Engineer: The target is flagellar assembly factor FliW from Actinomycetes: MSAATPETADVPVTEPAAVLTFLDPPPGLGHLDRFALTPIDGAGQLFTLRSVDSPETRLFLLDPEPFFPDYHPHLAAETLSRLGLDTAEQQPATVLVVVHPATEDHPHTANLLAPVVINPATAMAVQTLLEGDDWPLRAPLNAA

The starting nanobody, numbered sequentially, is: EVQLVESGGGLVQAGGSLRLSCVASGITLNRFGQAWYRQPPGNERDWVATIIEDYTDYADSVKGRFTVSRDNAKNTLYLQMNSLEPEDTATYYCWDVFYEIWGQGTLVTVSS

Analyst: Every structure and binding effect discussed here is a computational prediction, not a measurement.

Engineer: The first candidate changes the binder's F to I at position 32 in CDR1 and F to W at position 98 in CDR3. What happens?

Analyst: F32 rests against target L46, F60, V99, P101 and H108. F98 shares F60 and P101, and its backbone hydrogen-bonds to target R58. The candidate ranks worse, with no reliable pose. Reshaping both side chains may spoil the fit to this hydrophobic patch.

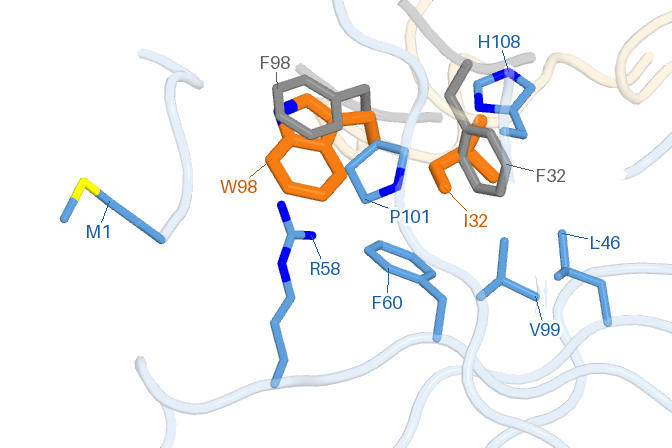
F to I at position 32 and F to W at position 98 near target F60 and P101, with old side chains gray, new ones orange and target residues blue. In every panel, a dashed line is a polar contact in that particular model; the text goes by what most predictions agree on, which may be fewer bonds.

Engineer: What about Y to D at position 55 in CDR2, with F to L at position 98?

Analyst: Y55 hydrogen-bonds to target Q45 and leans on F67, while F98 covers F60 and P101. Predicted binding is far weaker, and the binder's placement is uncertain. Losing both aromatic rings could explain it.

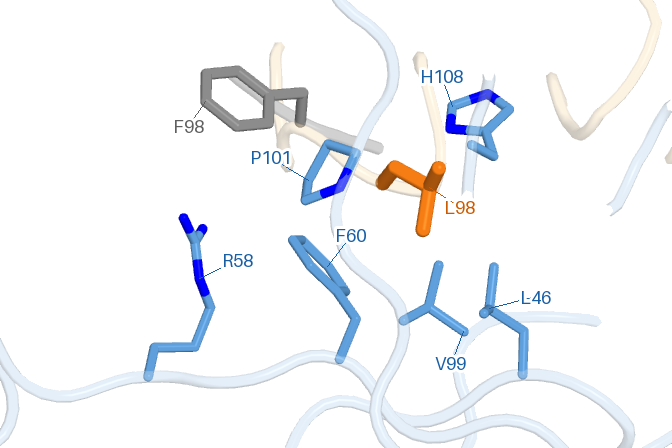
F to L at position 98, near target R58, F60 and P101.

Engineer: And F to D at position 32, with Y to F at position 55?

Analyst: F32 occupies the hydrophobic patch, and Y55 bonds to target Q45. This ranks far worse, without a dependable pose. Burying a carboxylate is probably costly, though the lost hydroxyl may also matter.

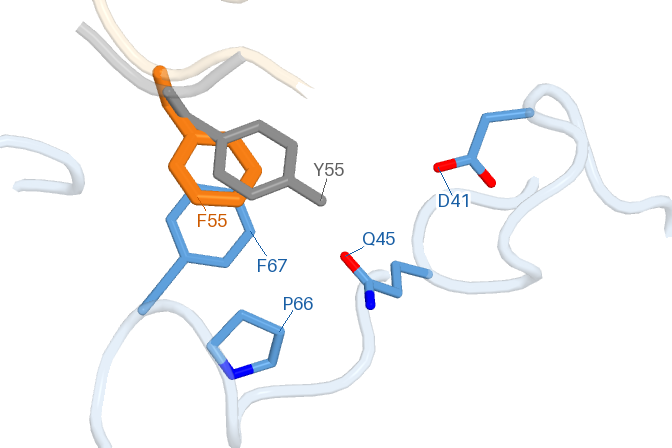
Y to F at position 55, overlaid on the earlier pose near target Q45 and F67.

Engineer: How does E to D at position 53 in CDR2 fare?

Analyst: E53 lies against target H108 and hydrogen-bonds to it. The change is predicted to improve binding, so this becomes the parent sequence. D53 keeps the bond, perhaps with less flexibility to give up in forming it.

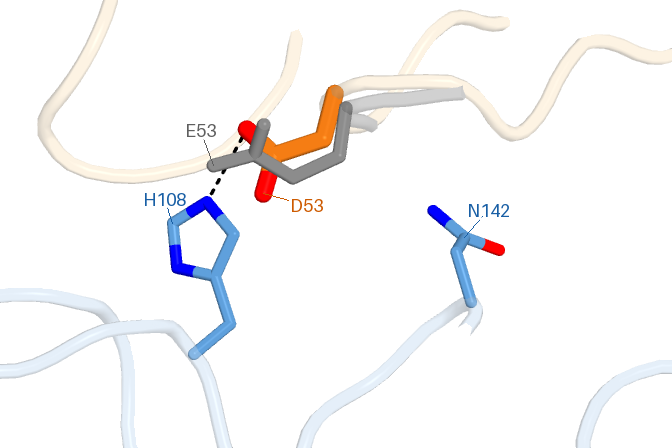
E to D at position 53, near target H108 and N142.

Engineer: Next come D to S at position 57 in CDR2 and F to Y at position 98.

Analyst: D57 sits near the target's like-charged D41, and F98 contacts R58, F60 and P101. The candidate ranks better, and both changes carry forward. S57 only grazes D41, while Y98 retains the old contacts. Relief of charge repulsion is plausible, but neither change is isolated.

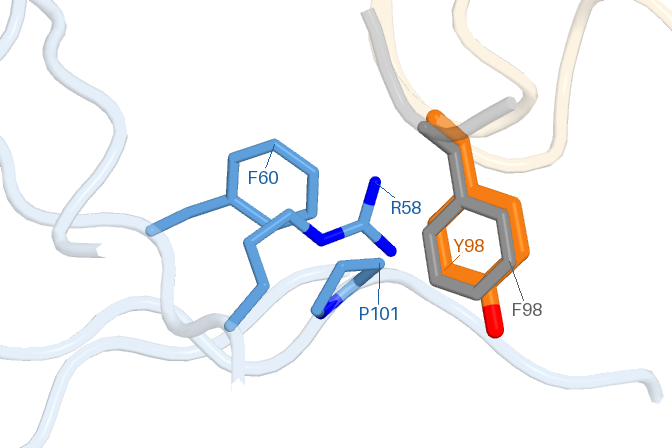
F to Y at position 98, near target R58, F60 and P101.

Engineer: What of I to P at position 52 in CDR2, with Y to F at position 98?

Analyst: I52 touches target L46, and Y98 lies on F60 and P101. Predicted binding is much weaker, with no clear pose. Phenylalanine served at 98 before, so I suspect proline distorts CDR2.

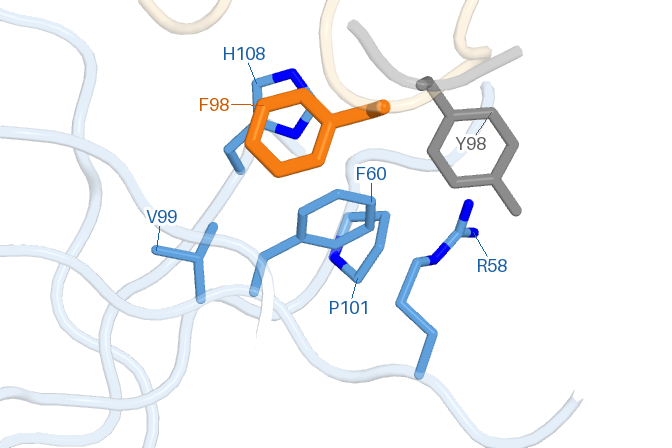
Y to F at position 98, near target R58, F60 and P101.

Engineer: Suppose we take F to W at position 32 and D to T at position 53.

Analyst: F32 meets target F60, V99, P101 and H108, and D53 bonds to H108. The pair ranks worse. W32 additionally reaches target L141, while T53 stays against H108 but bonds to N142 instead. The extra bulk or the lost histidine bond could be responsible.

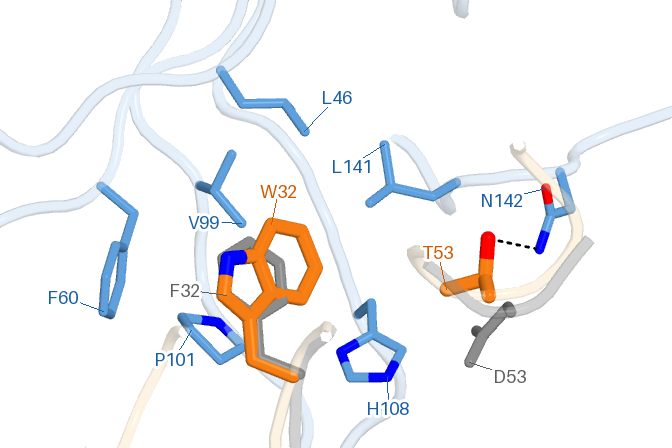
F to W at position 32 and D to T at position 53, near target H108, L141 and N142.

Engineer: What does N to I at position 30 in CDR1 do?

Analyst: N30 just brushes target H108. Predicted binding is essentially unchanged, so the parent sequence stays. I30 only skims A102 and H108, apparently too lightly to matter.

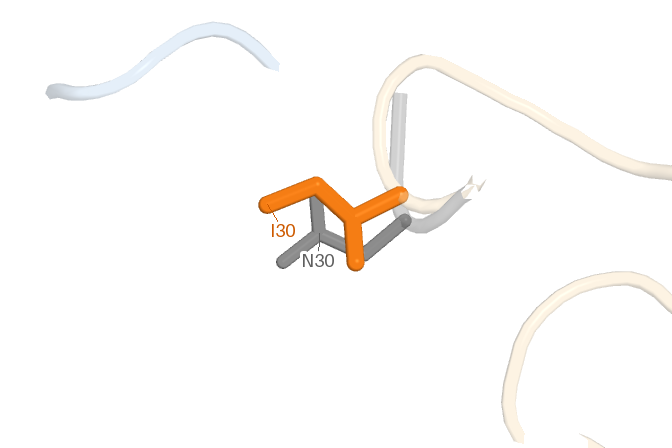
N to I at position 30, with no target residue close enough to show.

Engineer: And R to G at position 31 in CDR1, with I to M at position 52?

Analyst: R31 hydrogen-bonds to the backbone of target P101 and A102, and I52 touches L46. This ranks far worse. M52 extends to F67, and binder Y55 gains a bond to target D41, but G31 hardly contacts the target. Arginine's lost bonds may outweigh those gains.

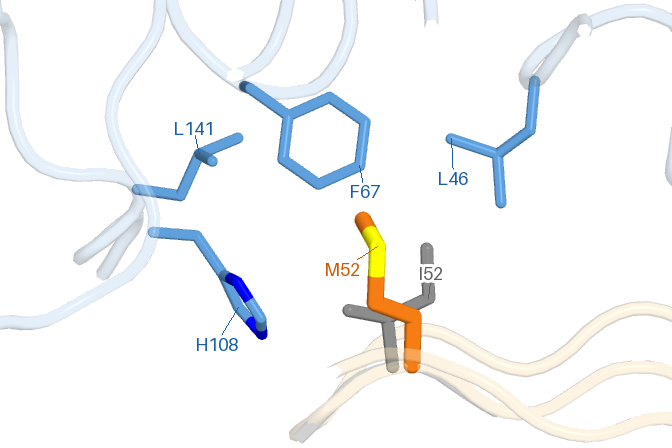
I to M at position 52, near target L46 and F67.

Engineer: What about R to E at position 31 alone?

Analyst: The parent's R31 holds that same stretch of target backbone. The change is predicted to impair binding severely. E31 makes a backbone hydrogen bond with H108, but the bonds to P101 and A102 vanish. Arginine can donate hydrogen bonds to backbone carbonyls, which probably explains why neither glutamate nor glycine replaces it.

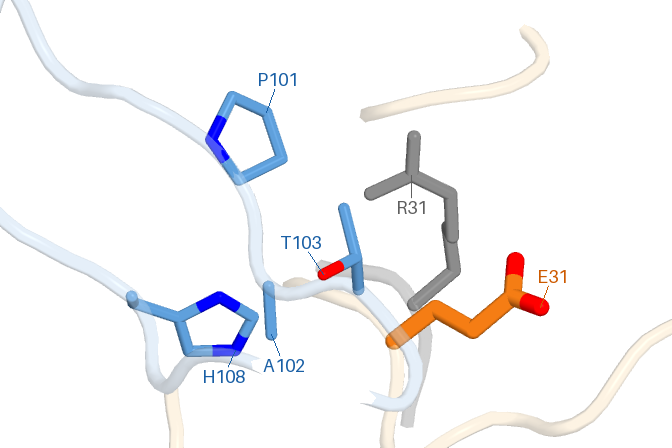
R to E at position 31, near target P101, A102 and H108.

Engineer: Then I to Y at position 52, with Y to D at position 98?

Analyst: I52 sits on target L46, and Y98 on F60 and P101. The candidate ranks far worse and has no trustworthy pose. Tyrosine may crowd position 52, and aspartate puts charge against a nonpolar surface.

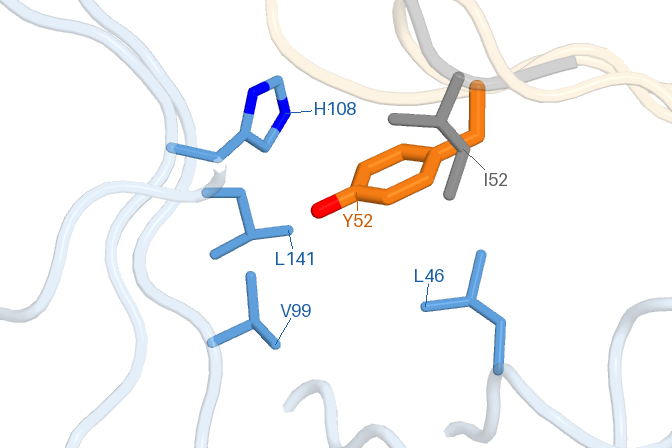
I to Y at position 52, near target L46, H108 and L141.

Engineer: How about Y to F at position 98, with I to T at position 101 in CDR3?

Analyst: Y98 contacts target R58, F60 and P101, while the binder's I101 grazes T8 and A9. The ranking is about level, and neither change is kept. F98 preserves its position's contacts, and T101 makes no lasting ones. The hydroxyl looks dispensable, which points to S57 for the earlier gain.

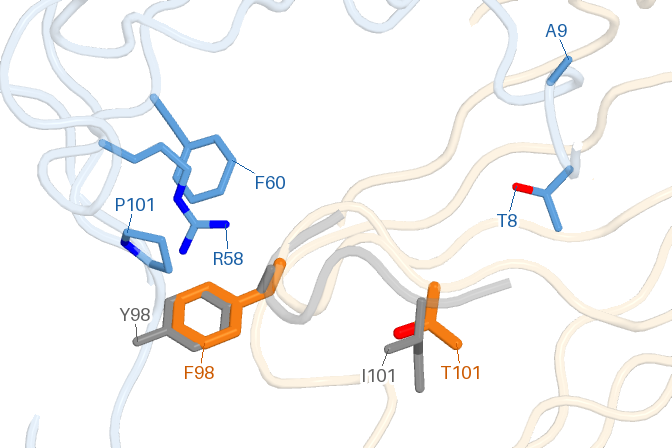
Y to F at position 98 and I to T at position 101, near target T8, A9, F60 and P101.

Engineer: Now F to L at position 32, with Y to I at position 99 in CDR3.

Analyst: F32 nestles against target F60, V99, P101 and H108. The binder's Y99 has no consistent target contact. Predicted binding is far weaker. L32 loses V99, I99 remains away from the target, and H108 gains backbone hydrogen bonds with CDR1 while losing its bond to D53. The loops may shift, but either change could be the cause.

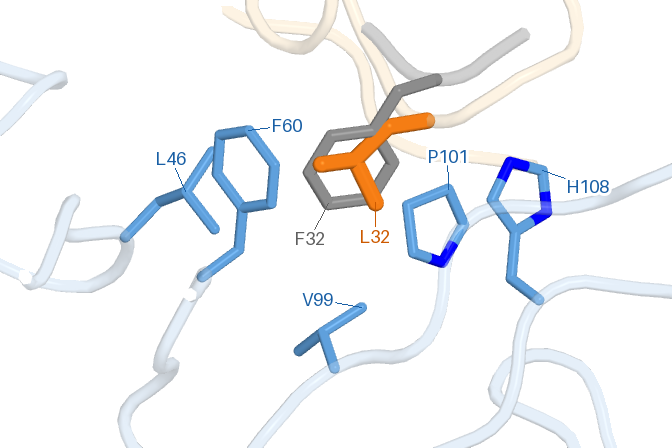
F to L at position 32, near target F60, V99, P101 and H108.

Engineer: What follows from G to A at position 33 in CDR1 and V to A at position 97 in CDR3?

Analyst: G33 has no stable target contact, and V97 presses on target I40 and F60. This ranks better and becomes the parent sequence. A33 brushes L46, and A97 keeps only I40. Binder F32 gains I40 and leaves P101 and H108, while I52 leaves L46. The smaller residue at 97 may let F32 settle differently, although alanine could also steady CDR1.

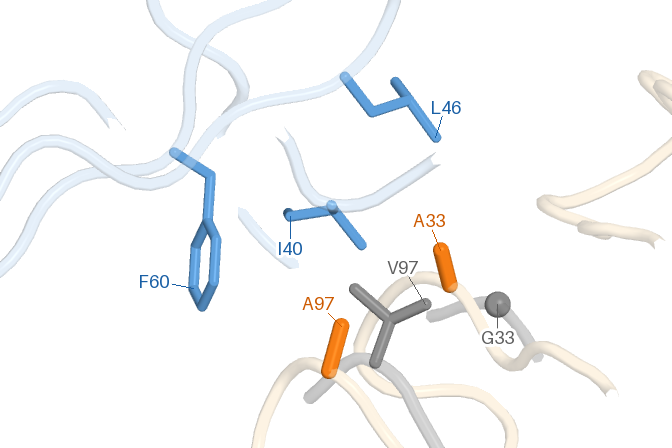
G to A at position 33 and V to A at position 97, near target I40, L46 and F60.

Engineer: On this parent sequence, what does F to L at position 32 do alone?

Analyst: F32 now touches target I40, F60 and V99. Predicted binding stays about the same, and F32 is retained. L32 trades I40 for L46. Binder D53 loses its H108 bond, while T50 gains one to target D41. Leucine seems tolerated here, so its earlier setback may reflect I99 or the different surroundings.

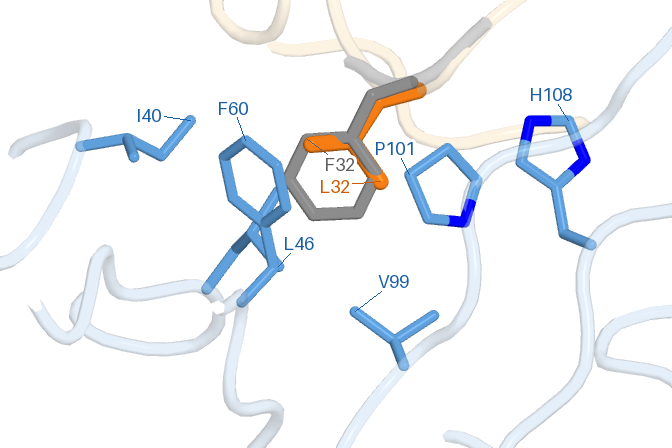
F to L at position 32, near target I40, L46, F60 and V99.

Engineer: And A to P at position 33, with D to Y at position 53?

Analyst: A33 skims target L46, and D53 bonds to H108. The candidate ranks much worse. P33 makes no steady contact, Y53 lies against P107 and H108 without the bond, and binder F32 loses I40. Proline may strain CDR1, or the ring may be a poor substitute for the carboxylate.

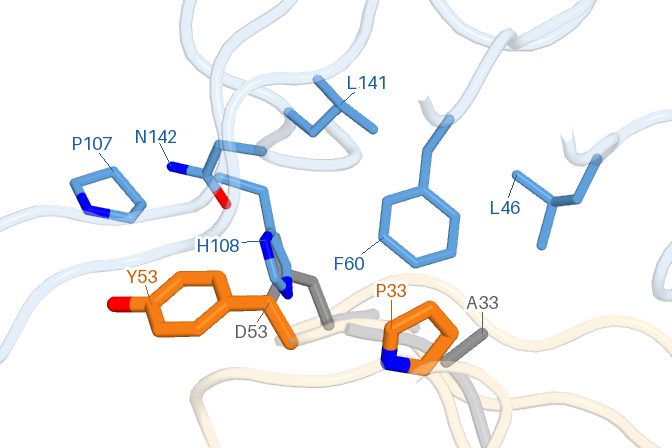
A to P at position 33 and D to Y at position 53, near target L46, P107 and H108.

Engineer: What about N to I at position 30, with I to L at position 52?

Analyst: N30 grazes target A102 and H108, and I52 contacts F67, H108 and L141. Predicted binding is stronger, and both changes are kept. I30 rests on T103 and E104, with a backbone hydrogen bond to H108. L52 adds L46 to its position's contacts, and binder Y55 and S57 both bond to target D41. Leucine may fit the hollow better, but I30, neutral earlier, now has firmer contacts and could contribute.

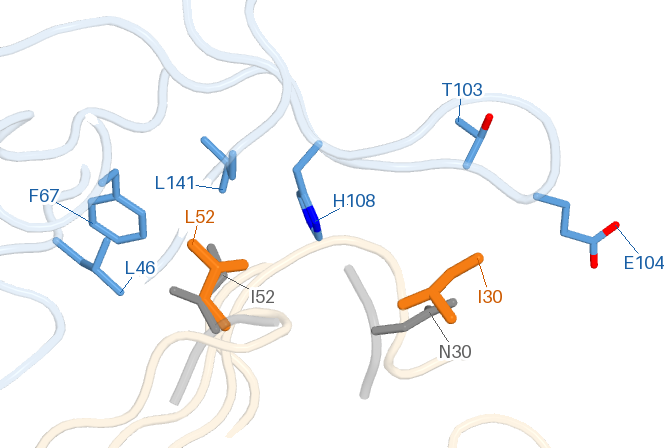
N to I at position 30 and I to L at position 52, near target L46, F67, T103, E104 and L141.

Engineer: Which design comes out best overall?

Analyst: That last candidate, which ranks far better than the start and has a confidently predicted interface: EVQLVESGGGLVQAGGSLRLSCVASGITLIRFAQAWYRQPPGNERDWVATILDDYTSYADSVKGRFTVSRDNAKNTLYLQMNSLEPEDTATYYCWDAYYEIWGQGTLVTVSS

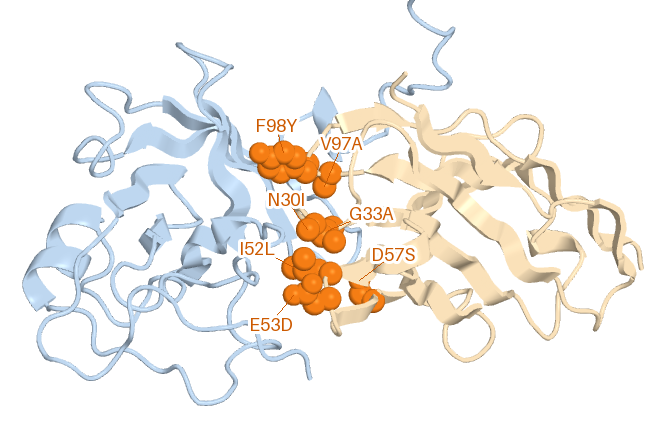
The final complex, with the target pale blue, the binder pale orange and side chains that differ from the start as orange spheres.

Engineer: So what does this target want from a binder?

Analyst: The predictions favor hydrophobic cover for target I40, F60, V99 and P101, using F or L at binder position 32, Y or F at 98, and small alanines at 33 and 97. Leucine at 52 suits target L46, F67 and L141, with Y55 alongside and I30 against T103 and E104.

Among polar contacts, they favor R31 for the target backbone at A102, D53 for H108, and neutral hydrogen-bond donors at 55 and 57 for D41. Binder E100 pairs with target R50 and R58, and framework Y37 and W47 meet target I40 through G42, though no candidate varies those residues.

The predictions argue against replacing R31 or placing an acid near D41. From paired changes, and so less certainly, they also disfavor aspartate at 32, 55 or 98, proline at 33 or 52, and larger rings at 32, 52, 53 or 98.